Side-chain changes in a minibinder against an R3H domain-containing protein

The site on this R3H domain-containing protein, from the Patescibacteria group, poses a mixed chemical problem. Its helices and strands present aliphatic and aromatic side chains interspersed with histidines and charged groups, so a binder has to cover nonpolar surface without stranding polar atoms away from water.

Target sequence: MEKDKIVTTLKNIVARMGLNLKEVEVSEIAGHTLFTLHSTDSGALIGAGGDTLHALNHVVKKSLEKELRGDKPFRFVVDVNGYHLKHIKMLESQARMLAERARTFKYDIDMSPMSPYDRLIVHASLQGLPDIATESKGEGVLRHIVIKYTGESQKAEDTVA

Starting binder, 63 residues: MKYSKEKRKKLKKILKEFLEDNDLTPEEFIEEIKNGDHQVWVVFALVALGFSPSEVFKALDEI

The binder meets the target mainly through its first and third helices. All structures and all shifts in binding described here come from computation, and none has been checked by experiment. Each mutant is made from, and compared with, the baseline, meaning the best binder so far.

1. The mutant has arginine in place of Lys7 and tyrosine in place of Phe18, both in helix 1. Lys7 touches target Gln127, and Phe18 lies against target Pro116, Tyr117 and Leu120. The pair is predicted to strengthen binding and becomes the baseline. Arg7 makes a backbone hydrogen bond with Gln127, while Tyr18 keeps the old ring's neighbors and adds a hydroxyl. Either mutation could be responsible for the gain.

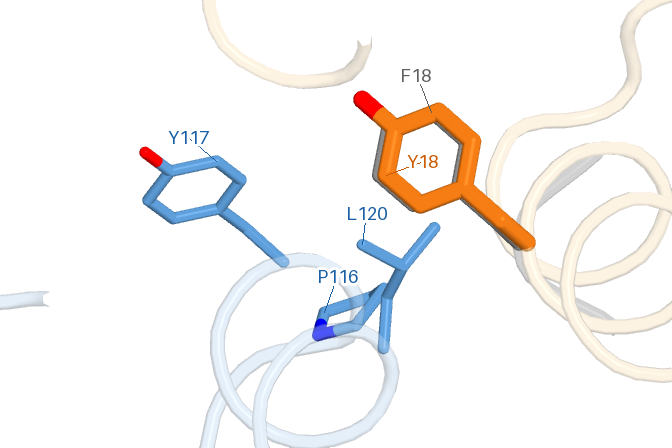
Tyrosine in place of Phe18 beside target Pro116, Tyr117 and Leu120, with the old side chain gray, the new one orange and target residues blue. The close-ups each come from a single predicted structure, whose polar contacts are dashed; the text goes by what most predictions agree on, which may be fewer bonds.

2. Glutamate goes in place of Lys34, a helix 2 residue with a backbone hydrogen bond to target Arg75. Predicted binding is essentially unchanged, and the baseline stays. Glu34 finds no lasting partner, which may be why an acid brings no benefit despite the arginine's opposite charge.

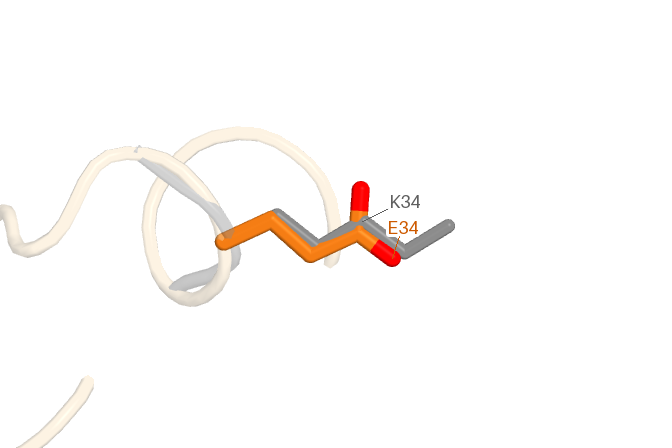
Glutamate in place of Lys34, with the old binder overlaid on the new pose and no target residue near enough to draw.

3. Tryptophan in place of Tyr18 comes with proline in place of Trp41, in helix 3. Tyr18 contacts target Pro116, Tyr117 and Leu120, and Trp41 contacts target Val77, Asp79, His84 and Tyr117. By the model, this mutant is far less likely to bind. It cannot be placed reliably on the target, so its contacts are unknown. Proline may disturb the helix while removing a broad ring, and crowding at position 18 could also contribute.

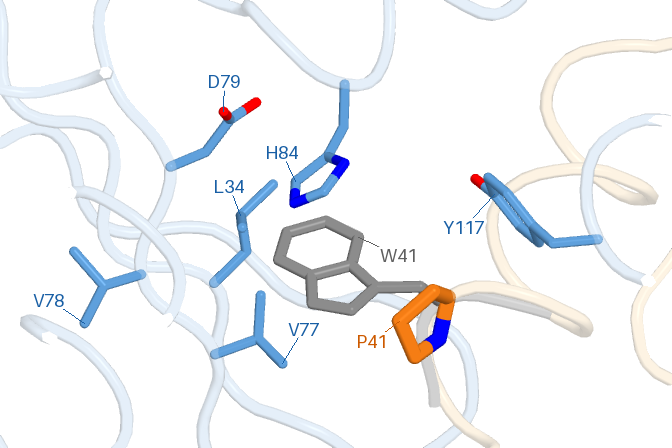
Proline in place of Trp41, with target Val77, Asp79, His84 and Tyr117.

4. Glutamate in place of Tyr18 changes the side chain facing target Pro116, Tyr117 and Leu120. The mutation is computed to be unfavorable. Glu18 still reaches Pro116 and Leu120 but loses Tyr117, although binder Trp41 gains a backbone hydrogen bond to that residue. A carboxylate probably covers this largely nonpolar patch less well than a ring.

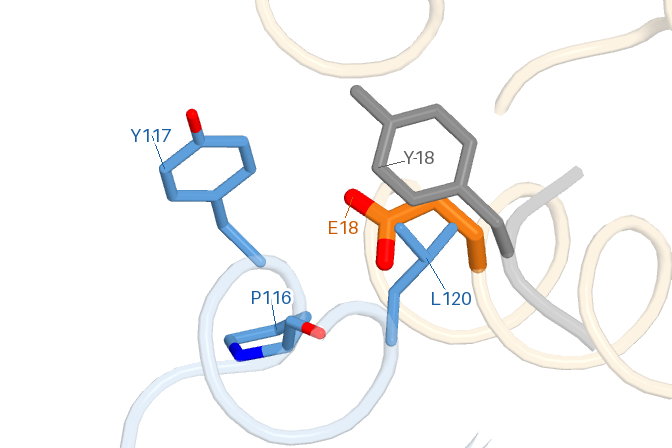
Glutamate in place of Tyr18, with target Pro116, Tyr117 and Leu120.

5. Helix 3 receives arginine in place of Phe44, which rests against target Ile29, Leu85 and Ile88. This is predicted to weaken binding greatly. Arg44 retains only Ile29, and binder His38 loses touch with target His54. The aliphatic cluster likely offers little compensation for taking a charge out of water.

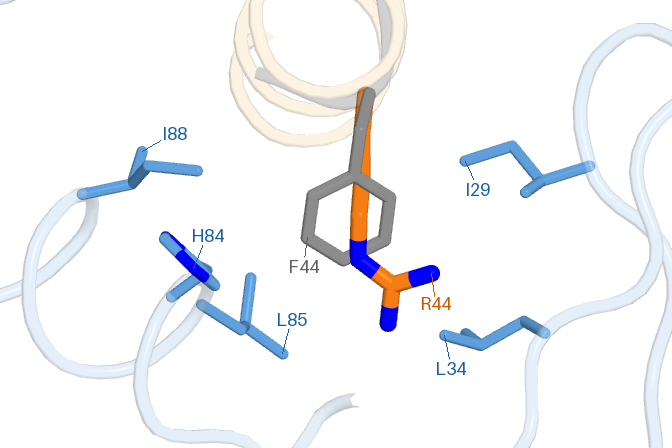
Arginine in place of Phe44, with target Ile29, Leu85 and Ile88.

6. Isoleucine in place of Val40 accompanies methionine in place of Phe44. In helix 3, Val40 meets target His32 and Val77, and Phe44 meets target Ile29, Leu85 and Ile88. The combination is computed to be roughly neutral and is not kept. Ile40 has the same partners as valine, while Met44 touches Ile29 and Val77. Preserving nonpolar character may suffice here, or opposing effects may cancel.

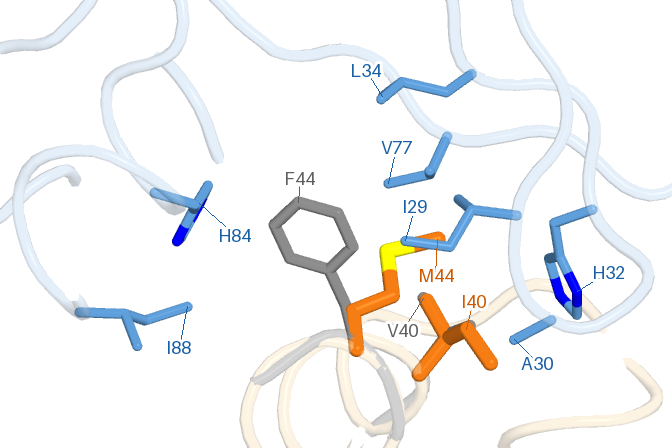
Isoleucine in place of Val40 and methionine in place of Phe44, with target Ile29, His32, Val77 and Ile88.

7. Arginine in place of Phe44 is paired with alanine in place of Pro53. Phe44 sits among target Ile29, Leu85 and Ile88, while Pro53, in helix 4, only grazes target Ala30. The mutant is less likely to bind, by the model. Arg44 again keeps only Ile29, and Ala53 has no persistent contact. The penalty is smaller than with arginine alone, a difference the contacts do not explain.

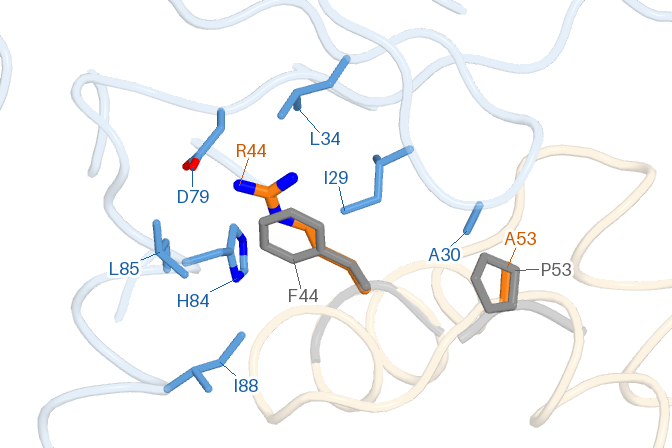
Arginine in place of Phe44 and alanine in place of Pro53, with target Ile29, Ala30, Leu85 and Ile88.

8. Tryptophan stands in place of Val42, a helix 3 residue nestled against target Tyr117 and Leu120. The change is computed to be strongly unfavorable. Despite its size, Trp42 only brushes those residues, suggesting that the indole cannot fit where valine does.

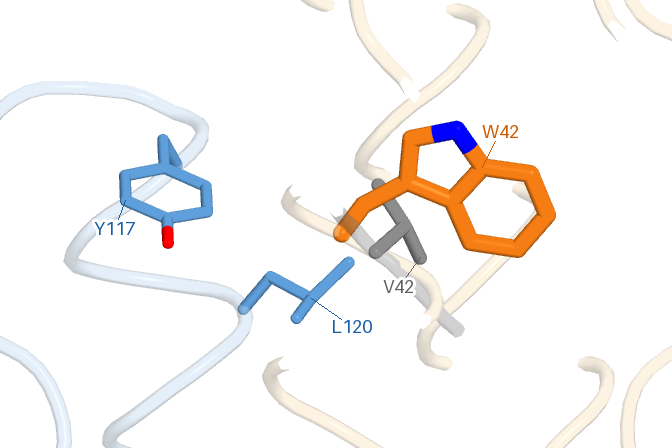
Tryptophan in place of Val42, with target Tyr117 and Leu120.

9. Helix 1 takes phenylalanine in place of Glu17, which forms salt bridges with target Arg119 and Arg143 and hydrogen bonds with target His123 and Ser136. The mutation is predicted to weaken binding sharply. Phe17 leans on target His123 and Ile145, and neighboring contacts rearrange: binder Ile14 leaves target Leu120, and binder Tyr18 leaves target Tyr117. Nonpolar contact apparently cannot replace the carboxylate's polar network.

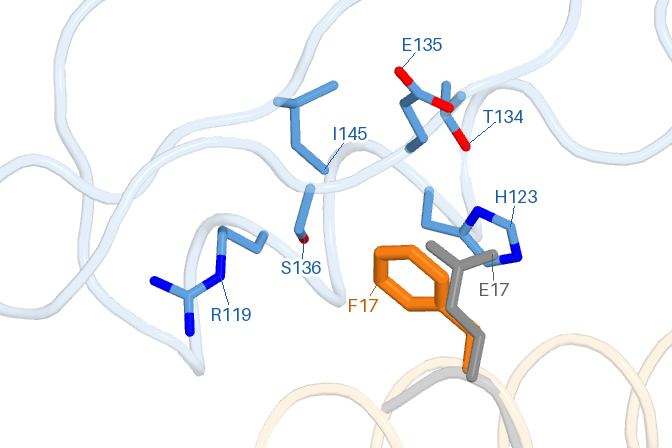
Phenylalanine in place of Glu17, with the old binder overlaid on the new pose beside target Arg119, His123, Ser136 and Ile145.

10. Helix 3 takes phenylalanine in place of Val40, which touches His32 and Val77 on the target's strands. By the model, the mutant is more likely to bind, and it becomes the baseline, retaining Arg7 and Tyr18. Phe40 has the same partners and plausibly covers them more fully. Binder Trp41 gains a backbone hydrogen bond to target Tyr117, while binder Lys34 now lies near the like charge of target Arg75.

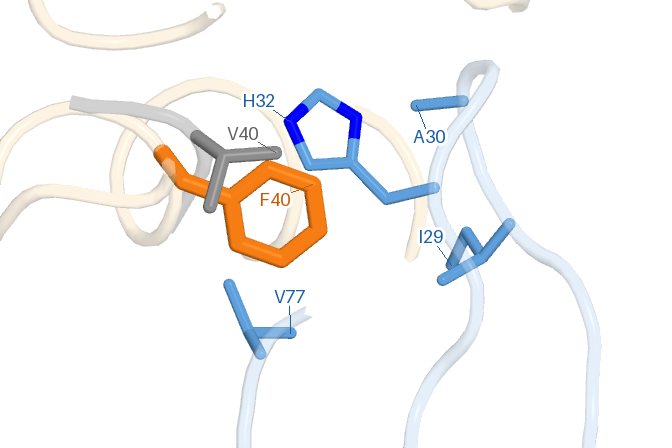
Phenylalanine in place of Val40, with target Ile29, Ala30, His32 and Val77.

11. Glutamate in place of Lys34 joins asparagine in place of Leu49. Lys34 lies against target Arg75, and Leu49, in helix 3, against target Ile88, Glu92 and Ile121. Together they are predicted to weaken binding. Glu34 stays beside Arg75. Asn49 hydrogen bonds to Glu92 and the backbone of target Ser125 but leaves both isoleucines, and binder Ala48 loses target Ile88 and Lys89. The new bonds seem not to repay the lost contacts.

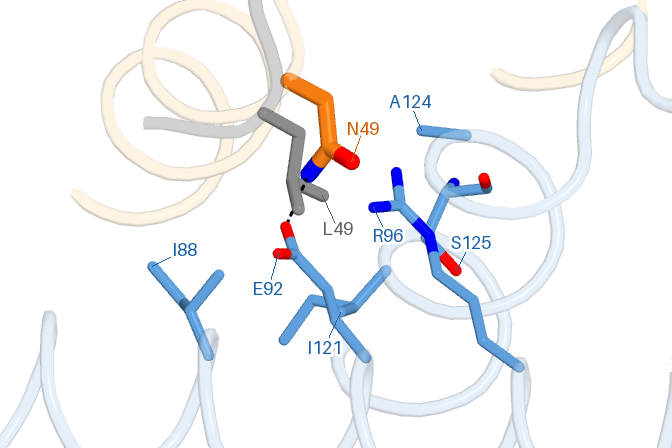
Asparagine in place of Leu49, with target Ile88, Glu92, Ile121 and Ser125.

12. The mutant carries valine in place of Ala48 and asparagine in place of Leu49. Ala48 touches target Ile88 and has a backbone hydrogen bond to target Lys89, while Leu49 meets target Ile88, Glu92 and Ile121. The pair is computed to be unfavorable. Val48 reaches target Leu85 and Ile88 but lacks the Lys89 bond, and Asn49 shifts to target Ala124 and Ser125. Lost nonpolar contact may again matter, though valine's share is unresolved.

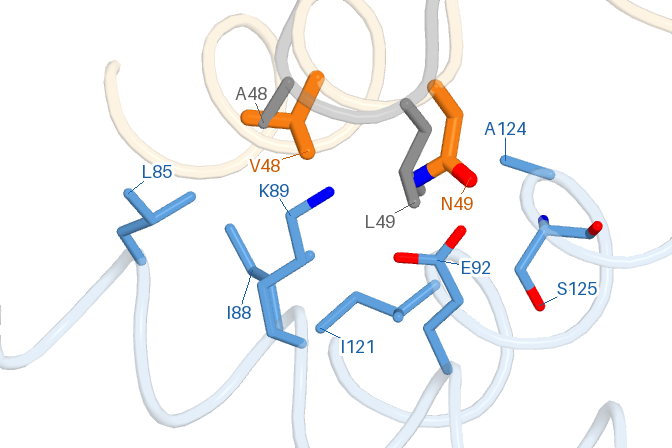
Valine in place of Ala48 and asparagine in place of Leu49, with target Leu85, Ile88, Lys89 and Ser125.

13. Phenylalanine in place of Tyr18 is combined with methionine in place of Phe44. Tyr18 covers target Pro116, Tyr117 and Leu120, and Phe44 now contacts target Ile29, His84, Leu85 and Ile88. The model makes this mutant much less likely to bind. Phe18 keeps its partners, but Met44 holds only Ile29, and binder Ala48 loses Ile88. Thinner packing is a possible cause, yet methionine is tolerated alongside Ile40 in mutant 6, so the neighbor at position 40 or the missing hydroxyl may matter too.

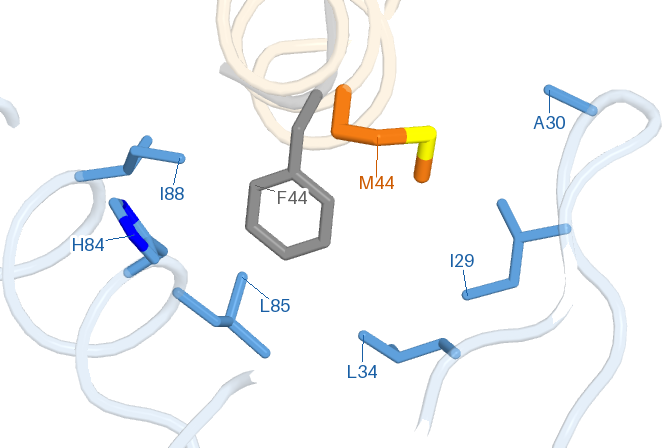
Methionine in place of Phe44, with target Ile29, His84, Leu85 and Ile88.

14. Glutamate in place of Lys34 is tried alone on the present baseline, where the lysine sits close to positively charged target Arg75. The mutant is about as likely to bind, by the model, and Lys34 stays. Glu34 touches Arg75 and makes a backbone hydrogen bond with it, but forms no salt bridge. Water may screen the charges here.

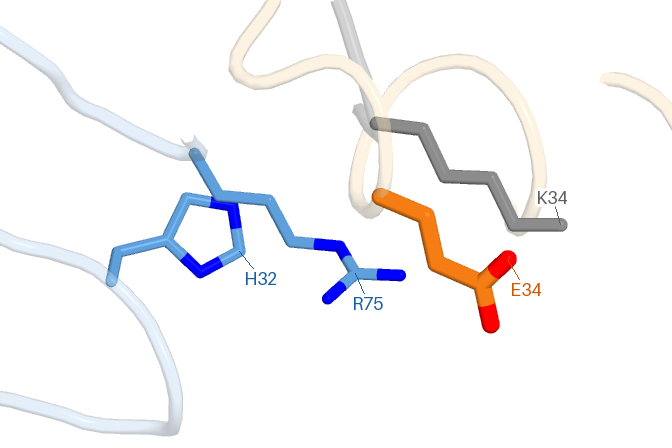
Glutamate in place of Lys34, with target His32 and Arg75.

15. Leucine goes in place of both Trp41 and Ala48. Trp41 spans target Val77, Val78, Asp79, His84 and Tyr117, while Ala48 meets target Ile88 and Lys89. These mutations are computed to be highly unfavorable. Leu41 keeps only His84 and Tyr117, and Leu48 trades Ile88 for target Ile29 and Leu85. Binder Ile33 and Lys34 also lose their contacts. Leucine is probably too small to reach the strand from position 41, and added bulk at 48 may shift the binder.

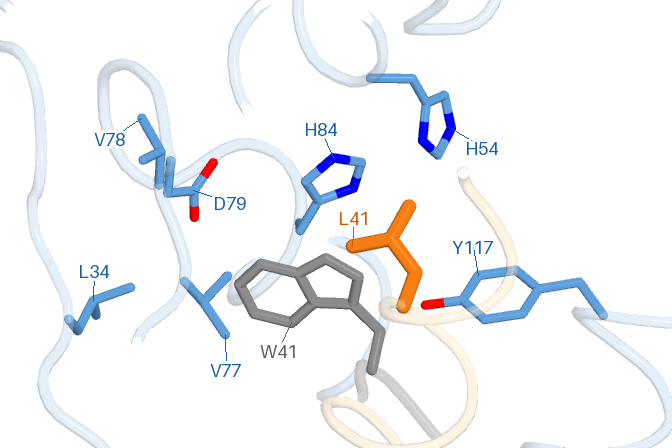
Leucine in place of Trp41, with target Val77, Val78, Asp79, His84 and Tyr117.

16. Glutamate in place of Lys34, beside target Arg75, comes with asparagine in place of Trp41, which links target Val77, Val78 and Asp79 to target His84 and Tyr117. A large weakening of binding is predicted. Glu34 only skims target Pro73 and Arg75. Asn41 retains His84 and Tyr117, including the backbone hydrogen bond, but loses the strand. Since Glu34 alone is neutral, the missing indole is the likely cause.

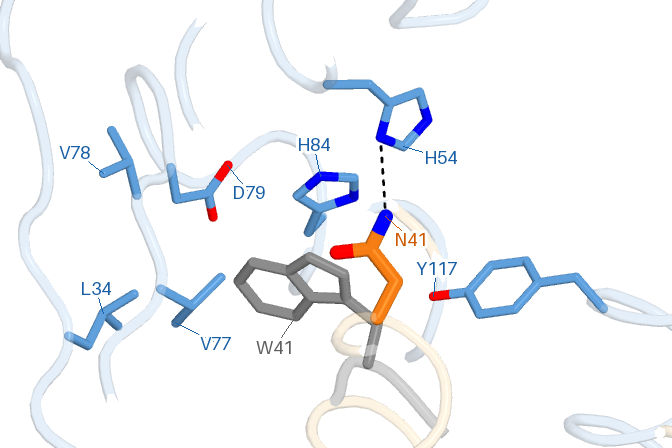
Asparagine in place of Trp41, with target Val77, Val78, Asp79, His84 and Tyr117.

17. Asparagine in place of Leu49 is now the sole mutation, at the position facing target Ile88, Glu92 and Ile121. It is predicted to weaken binding. Asn49 moves to target Ala124 and Ser125, and binder Ala48 loses its backbone bond to target Lys89. A short amide appears ill suited to the isoleucines, which could by itself account for mutants 11 and 12.

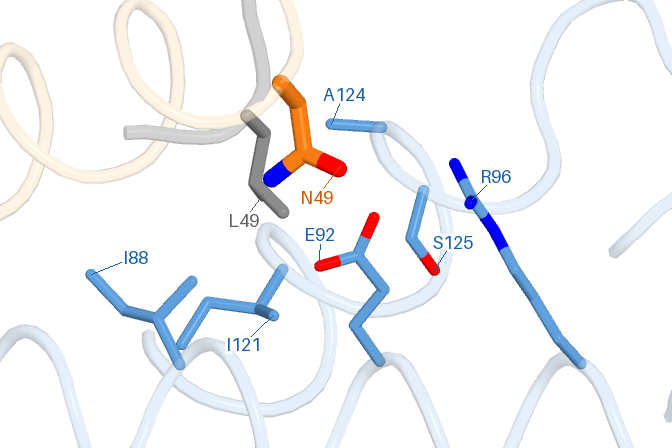
Asparagine in place of Leu49, with target Ile88, Ile121, Ala124 and Ser125.

18. Proline in place of Trp41 accompanies asparagine in place of Leu49. Trp41 covers target Val77 through Asp79, His84 and Tyr117, and Leu49 covers target Ile88, Glu92 and Ile121. The result is computed to be very unfavorable. Pro41 loses the strand, Asn49 again turns to target Ala124 and Ser125, and binder Phe44 and Ala45 lose Ile88 and Ile121, respectively. The penalty exceeds that of Asn49 alone, consistent with a need for the large ring at position 41.

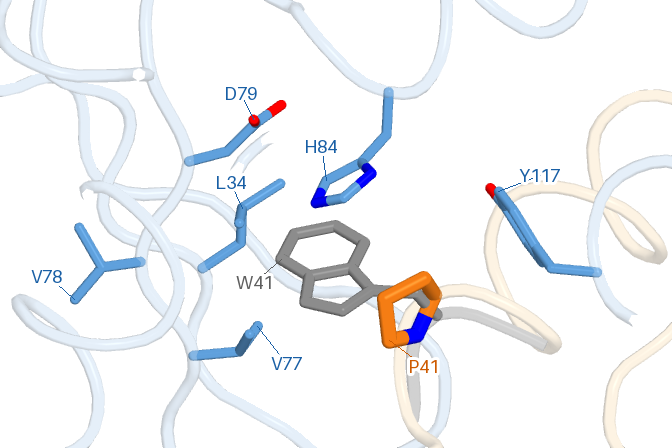
Proline in place of Trp41, with target Val77, Val78, Asp79, His84 and Tyr117.

The best design overall is mutant 10, with arginine in place of Lys7, tyrosine in place of Phe18 and phenylalanine in place of Val40. By the model, it is far more likely to bind than the starting design, and its interface is predicted with confidence.

Final sequence: MKYSKERRKKLKKILKEYLEDNDLTPEEFIEEIKNGDHQFWVVFALVALGFSPSEVFKALDEI

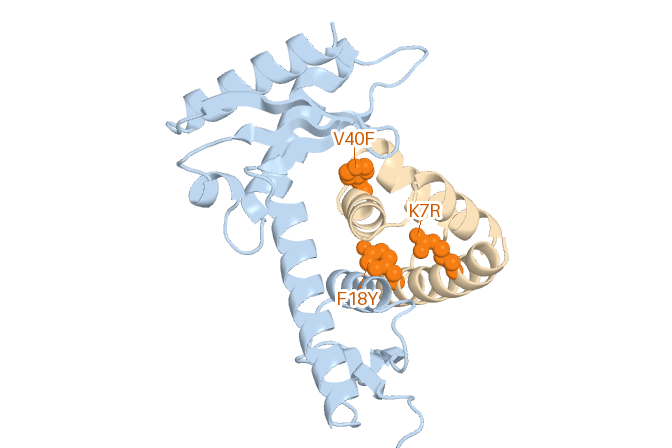
The whole final complex, with the target pale blue, the binder pale orange and side chains that differ from the start as orange spheres.

The predictions favor a binder whose helix 3 presents a broad nonpolar face. They prefer tryptophan at position 41 to bridge the target's strand and helices, phenylalanine at 40 over target His32 and Val77, and leucine at 49 against target Ile88 and Ile121. Phenylalanine is the most dependable choice at 44, and compact valine suits 42. On helix 1 they favor glutamate at 17, facing target Arg119, His123 and Ser136, and an aromatic ring at 18 against target Pro116, Tyr117 and Leu120. Tyrosine serves there, although its benefit is never separated from that of Arg7.

The predictions argue against a charge at binder positions 18 or 44, a small polar residue at 49, a bulky ring at 42, a smaller residue at 41, and a nonpolar ring at 17. Reversing the charge at position 34 brings no computed gain.